The target is the TIR-like domain-containing Thoeris protein ThsB from Pseudomonadota: MSEKDPIRIFVAHLFDEDADYSRLFEYLESRDNFFYVNTSRPDDMPAGGGEAIRDTLRKQINAAEIVIVPVATHNRNPELVDFQMDLAESLNKPLLGIRSFGGTVMLSKELLQRCADVVEWNDRVITDAIRKLARNEDTSQWEVIDFDPDLL

The starting design is a 74-residue helical minibinder: NPRFDADAEFEAMLDEAAEEFGISRRFARNELERGFRDFRDYLDARDLSDAEKADLFRKFKRNQTEALRRRLAQ

Computed backbone of the complex, before any changes:
């Protein structure tokens, strides 16, 4: 993956400070050869009502190649995050879930049915999943179900 | 089974997993496809009858479905 062609990423957010939102970018920055652009603007709450919020989120999501949904963020406000997932789906953007940090929040049926996968908090696993889902790069060995011929 | 089609069996397996676990078919594919490619390579490296391939796929499907069940229960 080239620094000249970074992956454009939107991370679902609630227009506030969110621990898993911030942690995700710490993990992405820790990877030397992973280049991305963040299209999310959680500090840019628009004036006006729900249509202004919708237009702002649509613009941010449309600019991205992939939408990341932290499970803990979804749990904090399912209605607002479901709306962002609705926008992502209407714009044909893949959804990638990330389990809660520490693994204490259960996966909802909503996330299981809409996300292309849900991964744990591991910098390699997260960046490999992003590369696969956004760019169809088949170099990933992230946490999928492997085949063990000894178990046949 | 006089004729074994690994790809068709895998697609049916994805449908079954999606229904059983309440996940999308795309989710199931992302979790199971790499193992299936390796399993197909395992079959192709051997001189197996269609009946033997079908028996091995049944075991493969059972193992992978159980592994997915455990992963989702975490």
């Amino acid at each position: 993956m080239s620094e000249k062609d970074p992956i454009r990423i939107f991370v679902a957010h609630l227009f506030d400070e969110d621990a898993d939102y911030s942690r995700l970018f710490e993990y992405l920055e820790s990877r030397d050869n992973f280049f991305y652009v963040n299209t999310s603007r959680p500090d840019d709450m628009p004036a006006g009502g729900g249509e202004a919020i919708r237009d702002t989120l649509r613009k941010q999501i449309n600019a991205a190649e992939i939408v990341i949904v932290p499970v803990a963020t979804h749990n904090r406000n399912p209605e607002l995050v479901d709306f962002q997932m609705d926008l992502a789906e209407s714009l044909n953007k893949p959804l990638l879930g990330i389990r809660s940090f520490g693994g204490t929040v259960m996966l909802s049926k909503e996330l299981l049915q809409r996300c292309a996968d849900v991964v744990e908090w591991n910098d390699r696993v997260i960046t490999d999943a992003i590369r696969k889902l956004a760019r169809n790069e088949d170099t990933s060995q992230w946490e999928v179900i492997d085949f063990d011929p000894d178990l046949l | 089974n006089p004729r074994f089609d690994a790809d068709a069996e895998f697609e049916a397996m994805l449908d079954e997993a999606a229904e059983e676990f309440g996940i999308s078919r795309r989710f199931a594919r992302n979790e199971l496809e790499r193992g299936f490619r390796d399993f197909r390579d395992y079959l192709d490296a051997r001189d197996l009858s269609d009946a033997e391939k079908a028996d091995l796929f049944r075991k493969f499907k059972r193992n992978q479905t159980e592994a997915l069940r455990r992963r989702l229960a975490q």

The site has two parts. The target's Leu112 to Val118 stretch meets a binder loop and the start of helix 2. The target's tail, where acidic Glu143 and Asp146 mix with hydrophobic Val144, Ile145, Phe147 and Leu152, lies against binder helices 2 and 3. Every structure and outcome here is a prediction, with no measured affinity behind it.

The first design makes Ile23Val, Glu31Lys and Asp38Arg. The original residues touch target Leu112, Asp117 and Phe147, respectively. It comes out about level with the start in the prediction and is set aside. Lys31 forms salt bridges with target Asp117 and Glu143, and Arg38 with Asp146, but the better charge matching brings no net gain.

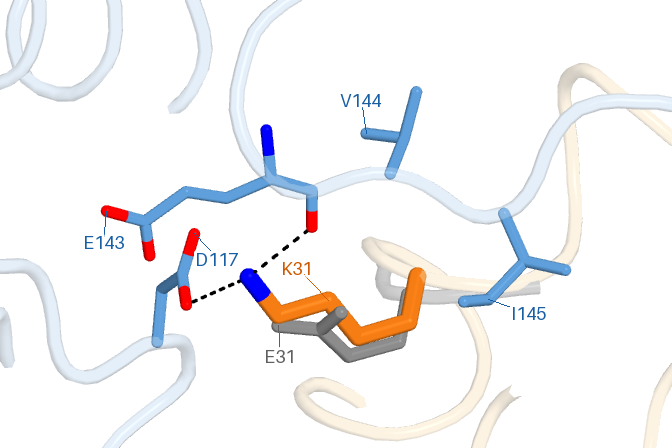
Glu31Lys near target Asp117 and Glu143, with the old side chain gray, the new one orange and target residues blue. Dashes in these pictures mark polar contacts in a single prediction; the description keeps to bonds found in a majority of the models.

Next, Glu31Lys is paired with Asn63His. Glu31 faces a like charge in target Asp117, while Asn63 hydrogen-bonds to the backbone of target Leu151. The prediction hardly moves, so the start remains the current lead. Lys31 pairs with Asp117 and His63 keeps the bond, but binder Gln64 and Arg71 each lose a hydrogen bond, perhaps cancelling any benefit.

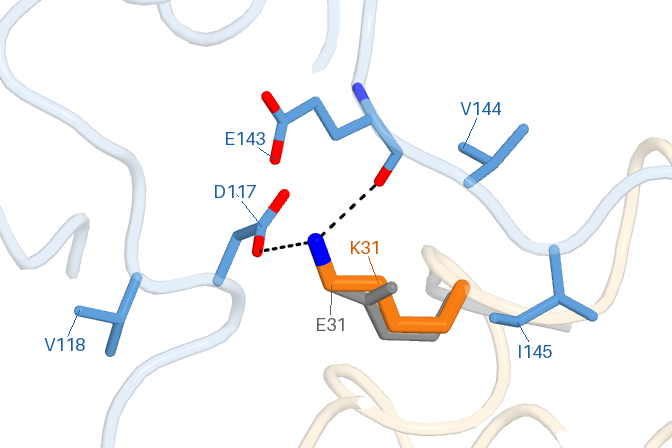
Glu31Lys beside target Asp117, Val118 and Glu143.

Leu68Ile and Arg71Glu alter helix 3. Leu68 grazes target Ile145; Arg71 rests on Glu143 and Ile145 and bonds to the Glu143 backbone. This design falls far behind in the prediction. No reliable bound arrangement emerges, possibly because Glu71 would repel the target's Glu143.

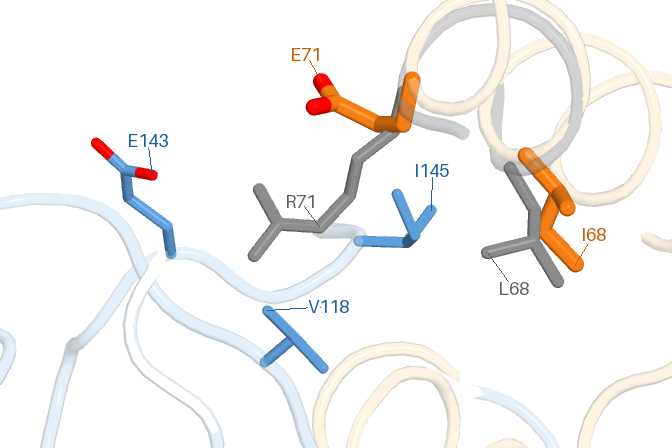
Arg71Glu and Leu68Ile laid onto the earlier pose, near target Glu143 and Ile145.

Another design combines Met13Phe, Glu31Lys and Arg71Met. Met13, in helix 1, has no lasting target contact, while Glu31 and Arg71 sit against target Asp117 and Glu143. It comes out ahead in the prediction, and all three substitutions enter the current lead. Lys31 bridges to Asp117, Met71 lies on target Val144 and Ile145, and Phe13 stays off the interface. Lys31 brought no net gain earlier, so methionine's hydrophobic fit may matter, though no substitution is isolated.

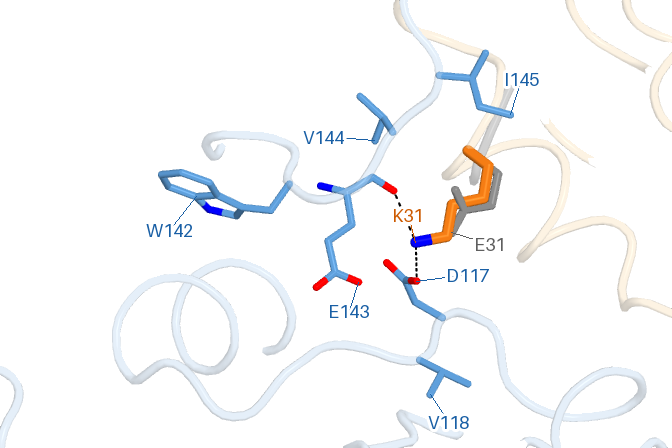
Glu31Lys among target Asp117, Glu143 and Ile145.

Ile23Asp and Leu32Trp replace side chains resting on target Leu112 and Ile145. The prediction puts the pair far behind. Trp32 still reaches Ile145, but Asp23 moves to target Leu107, and binder Ser24 loses its bonds to the target backbone. A charge probably suits the Leu112 patch poorly, and tryptophan's bulk may add strain.

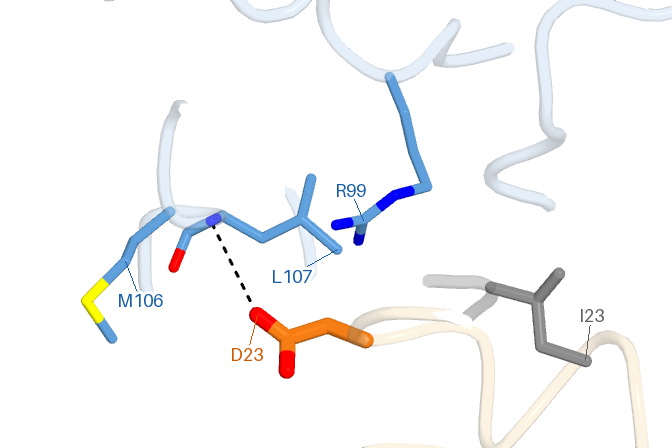
Ile23Asp near target Met106 and Leu107, with the old binder laid onto the new pose.

Phe27Leu, Asn30His and Phe39Val all lie in helix 2. Phe27 spans target Leu112, Ala116, Asp117 and Val118; Asn30 bonds to Lys132 and the Ala116 backbone; Phe39 meets Phe147. The result is far behind in the prediction, with no dependable placement on the target. Shrinking two aromatic residues likely leaves gaps in both parts of the site.

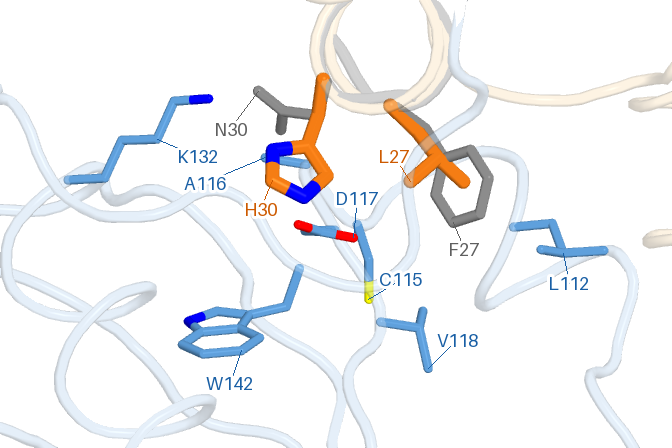
Phe27Leu and Asn30His laid onto the earlier pose, by target Leu112, Ala116 and Lys132.

Arg26Glu and Lys31Ala remove two positive charges, one lying on target Ala116, the other paired with Asp117. In the prediction, this trails the current lead by a wide margin. Glu26 still touches Ala116, but Ala31 keeps only its backbone bond to target Ile145, and binder Met71 lifts off the tail. Losing lysine's side-chain interactions is a plausible cause.

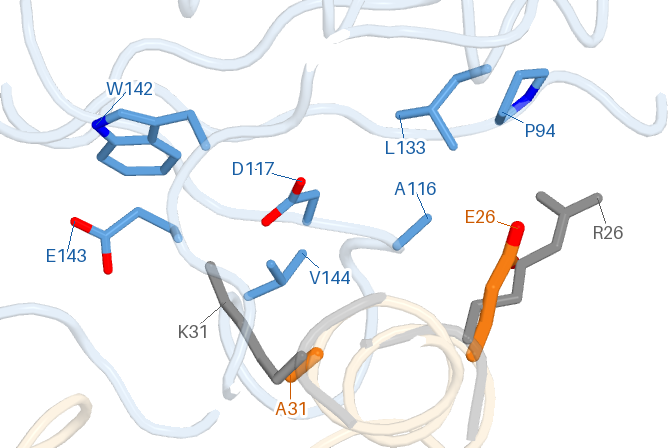
Lys31Ala and Arg26Glu with target Ala116, Asp117 and Glu143.

Arg25Pro and Asp50Ser change residues in helices 2 and 3 that make no regular target contact. This design moves ahead in the prediction and becomes the current lead. The contacts are unchanged and do not explain why. Proline at the start of helix 2 might steady the binder's shape.

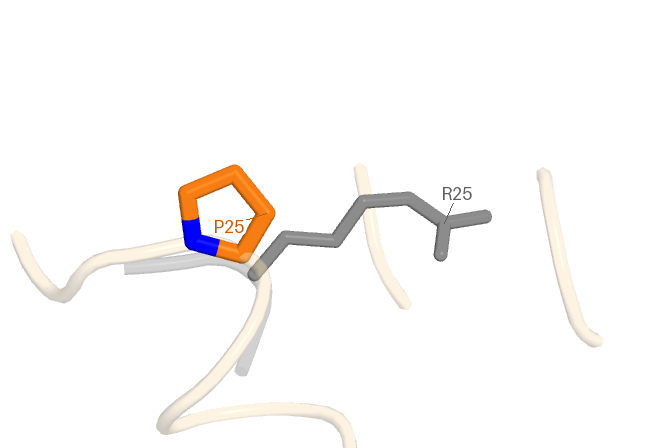
Arg25Pro, with no target residue near enough to draw.

Then come Phe27Ile, Lys31Arg and Asp38Ala. Phe27 covers the target's Leu112 patch, Lys31 pairs with Asp117, and Asp38 touches Phe147. The design lands far behind in the prediction. The binder shifts, leaving Ile27 just brushing target Trp142 and Arg31 against Trp142 and Glu143, without the salt bridge. Isoleucine may be unable to replace the broad ring as an anchor.

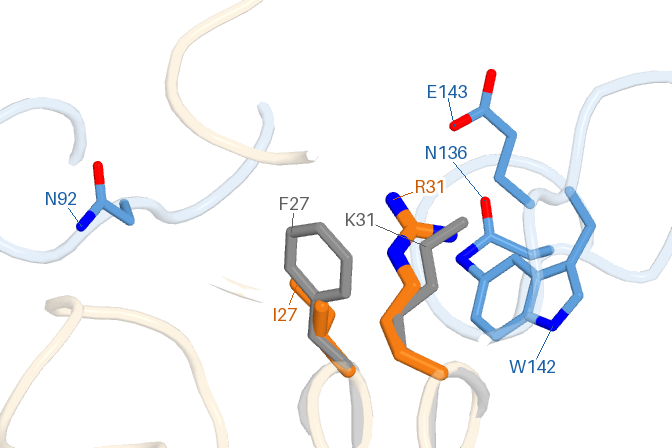
Lys31Arg and Phe27Ile near target Trp142 and Glu143, with the old binder laid onto the new pose.

Arg26Lys and Asn30Tyr change two partners of target Ala116: Arg26 leans on it and Asn30 bonds to its backbone. The prediction places this well behind, by a large margin. The binder repositions, with Lys26 at target Asp32 and Tyr30 on target Trp142 and Val144. Tyrosine is probably too large to reproduce asparagine's close hydrogen bond.

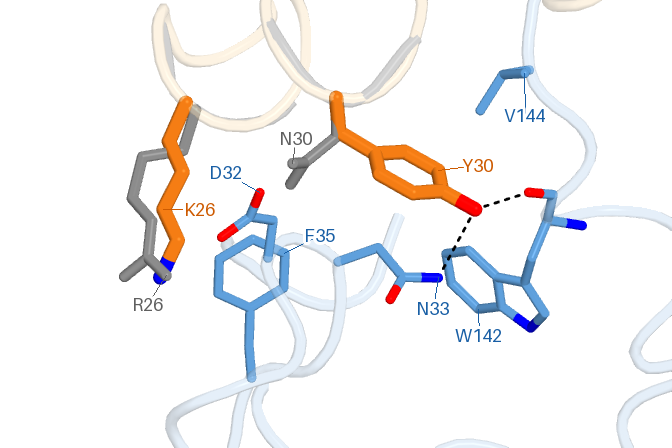
Asn30Tyr and Arg26Lys near target Asp32, Trp142 and Val144, with the old binder laid onto the new pose.

Ile23His and Phe60Leu alter contacts with target Leu112 and Phe147. Together they come out far behind in the prediction. Both new residues keep those partners, and binder Met71 loses target Val144 while Leu72 gains Leu112, so the contacts explain little. A more polar residue at 23 and a smaller one at 60 may fit less snugly.

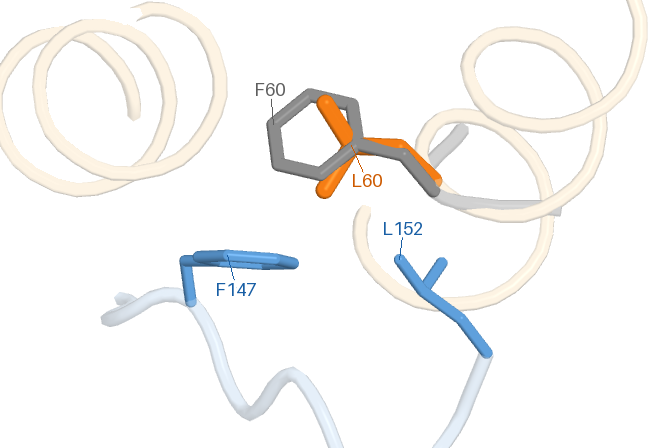
Phe60Leu beside target Phe147 and Leu152.

Phe27Val, Arg34Phe and Met71His span the site. Phe27 sits on the target's Leu112 patch, Arg34 pairs with Asp146, and Met71 covers Glu143 through Ile145. This design drops far behind in the prediction, and its position on the target is uncertain. Giving up a ring at 27, a salt bridge and a hydrophobic contact together is probably too much.

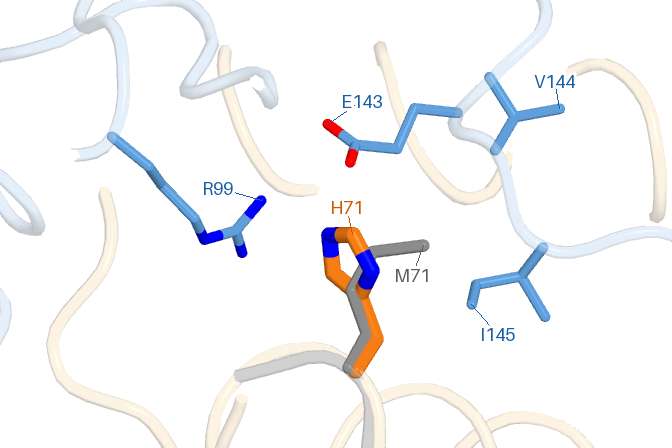
Met71His laid onto the earlier pose, near target Glu143, Val144 and Ile145.

Gly22Tyr, Tyr42Leu and Asn63Met follow. Loop residue Gly22 skims the target around Leu112, Tyr42 lies across Phe147, Pro149 and Leu152, and Asn63 bonds to the Leu151 backbone. The prediction leaves this one far behind, without a convincing complex. The loop may need glycine's flexibility, or the tail may lose too much support.

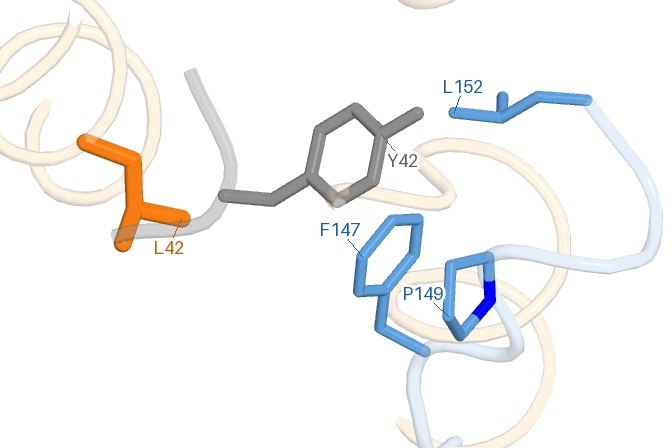
Tyr42Leu laid onto the earlier pose, by target Phe147, Pro149 and Leu152.

Asp38Arg and Asp55Glu change one acid close to target Asp146 and another off the interface. The design draws roughly level in the prediction and is not kept. Arg38 forms a salt bridge with Asp146 and still touches Phe147. As in the first design, this pairing yields no evident gain, perhaps because water competes for the charges.

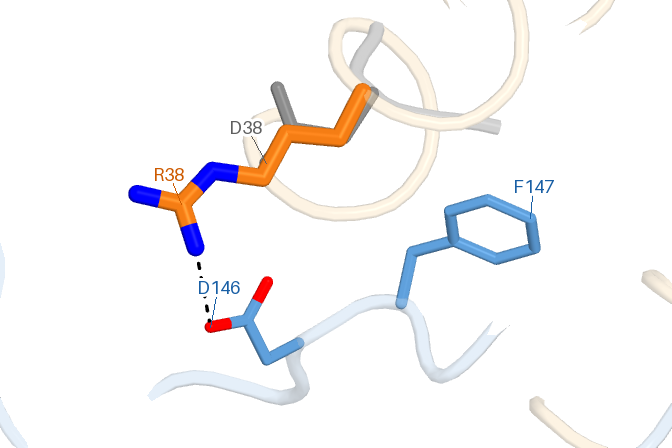
Asp38Arg with target Asp146 and Phe147.

Phe21Val and Tyr42Thr shrink two rings, the first only grazing target Leu112, the second covering Phe147, Pro149 and Leu152. They come out behind in the prediction. Val21 has no consistent contact, Thr42 misses Pro149, and binder Lys59 lets go of Leu152 while Asn63 loses its hydrogen bond. Threonine seems too short to support the tail's end.

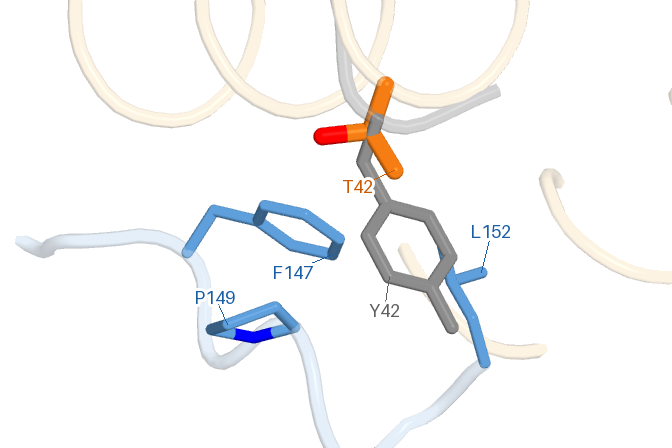
Tyr42Thr facing target Phe147, Pro149 and Leu152.

Ala6Leu changes a helix 1 residue outside the interface, and Arg26Asp reverses a charge beside target Ala116. The prediction puts this design ahead, and both substitutions join the current lead. Leu6 makes no lasting contact, Asp26 stays on Ala116, and binder Glu33 gains a salt bridge with target Lys132. That bridge may help, but either substitution could be responsible. The result also suggests that Lys31Ala, more than Arg26Glu, drove their joint setback.

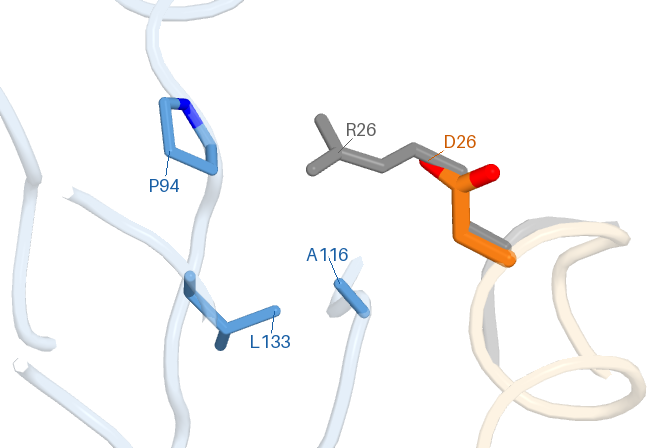
Arg26Asp near target Pro94, Ala116 and Leu133.

Asp26Ile, Asp38Trp and Arg62Phe swap charges for hydrophobic groups. Asp26 touches target Ala116, Asp38 touches Phe147, and Arg62 has no steady partner. The trio comes out far behind in the prediction. Ile26 and Trp38 keep those contacts, but binder Lys31 loses its bonds to the backbone of target Glu143 and Ile145. The added bulk may nudge the tail out of place.

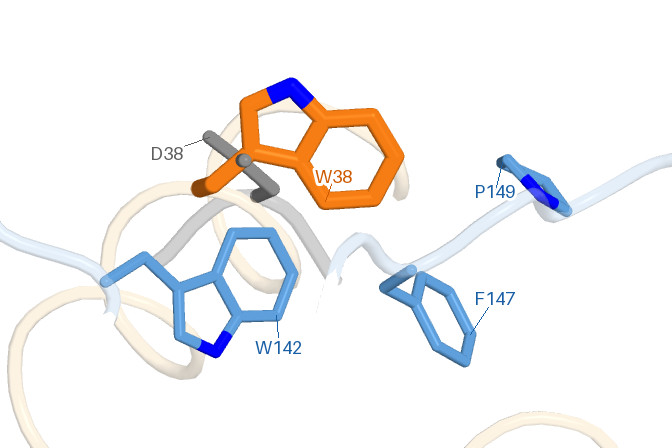
Asp38Trp among target Trp142, Phe147 and Pro149.

The best design overall, far ahead of the start in the prediction, carries Ala6Leu, Met13Phe, Arg25Pro, Arg26Asp, Glu31Lys, Asp50Ser and Arg71Met: NPRFDLDAEFEAFLDEAAEEFGISPDFARNKLERGFRDFRDYLDARDLSSAEKADLFRKFKRNQTEALRRMLAQ

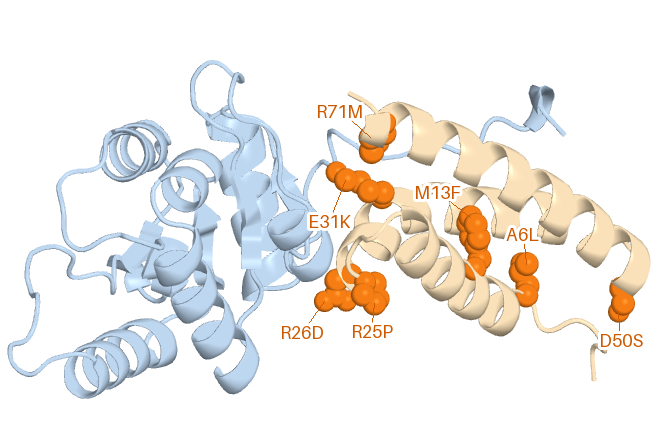
The final complex, with the target pale blue, the binder pale orange and side chains that differ from the start as orange spheres.

Because substitutions always came in groups, the preference at any one position is an inference. Against the target's Leu112 to Val118 stretch, the predictions favor a binder with isoleucine or valine at 23, a phenylalanine ring at 27, and compact Ser24 and Asn30 to bond with the backbone. Lysine at 31 links target Asp117 to the tail. Along that tail, they favor a hydrophobic bed of binder Leu32 and Met71 at Ile145, and aromatic Phe39, Tyr42 and Phe60 around Phe147, with Arg34 pairing with Asp146. Changes away from the interface, such as Pro25 with Ser50, can also help.

The predictions disfavor designs that shrink the interface aromatics, put polar residues at 23, or add large rings at 30, 32 or 38. Extra salt bridges alone are no guarantee of better predicted binding.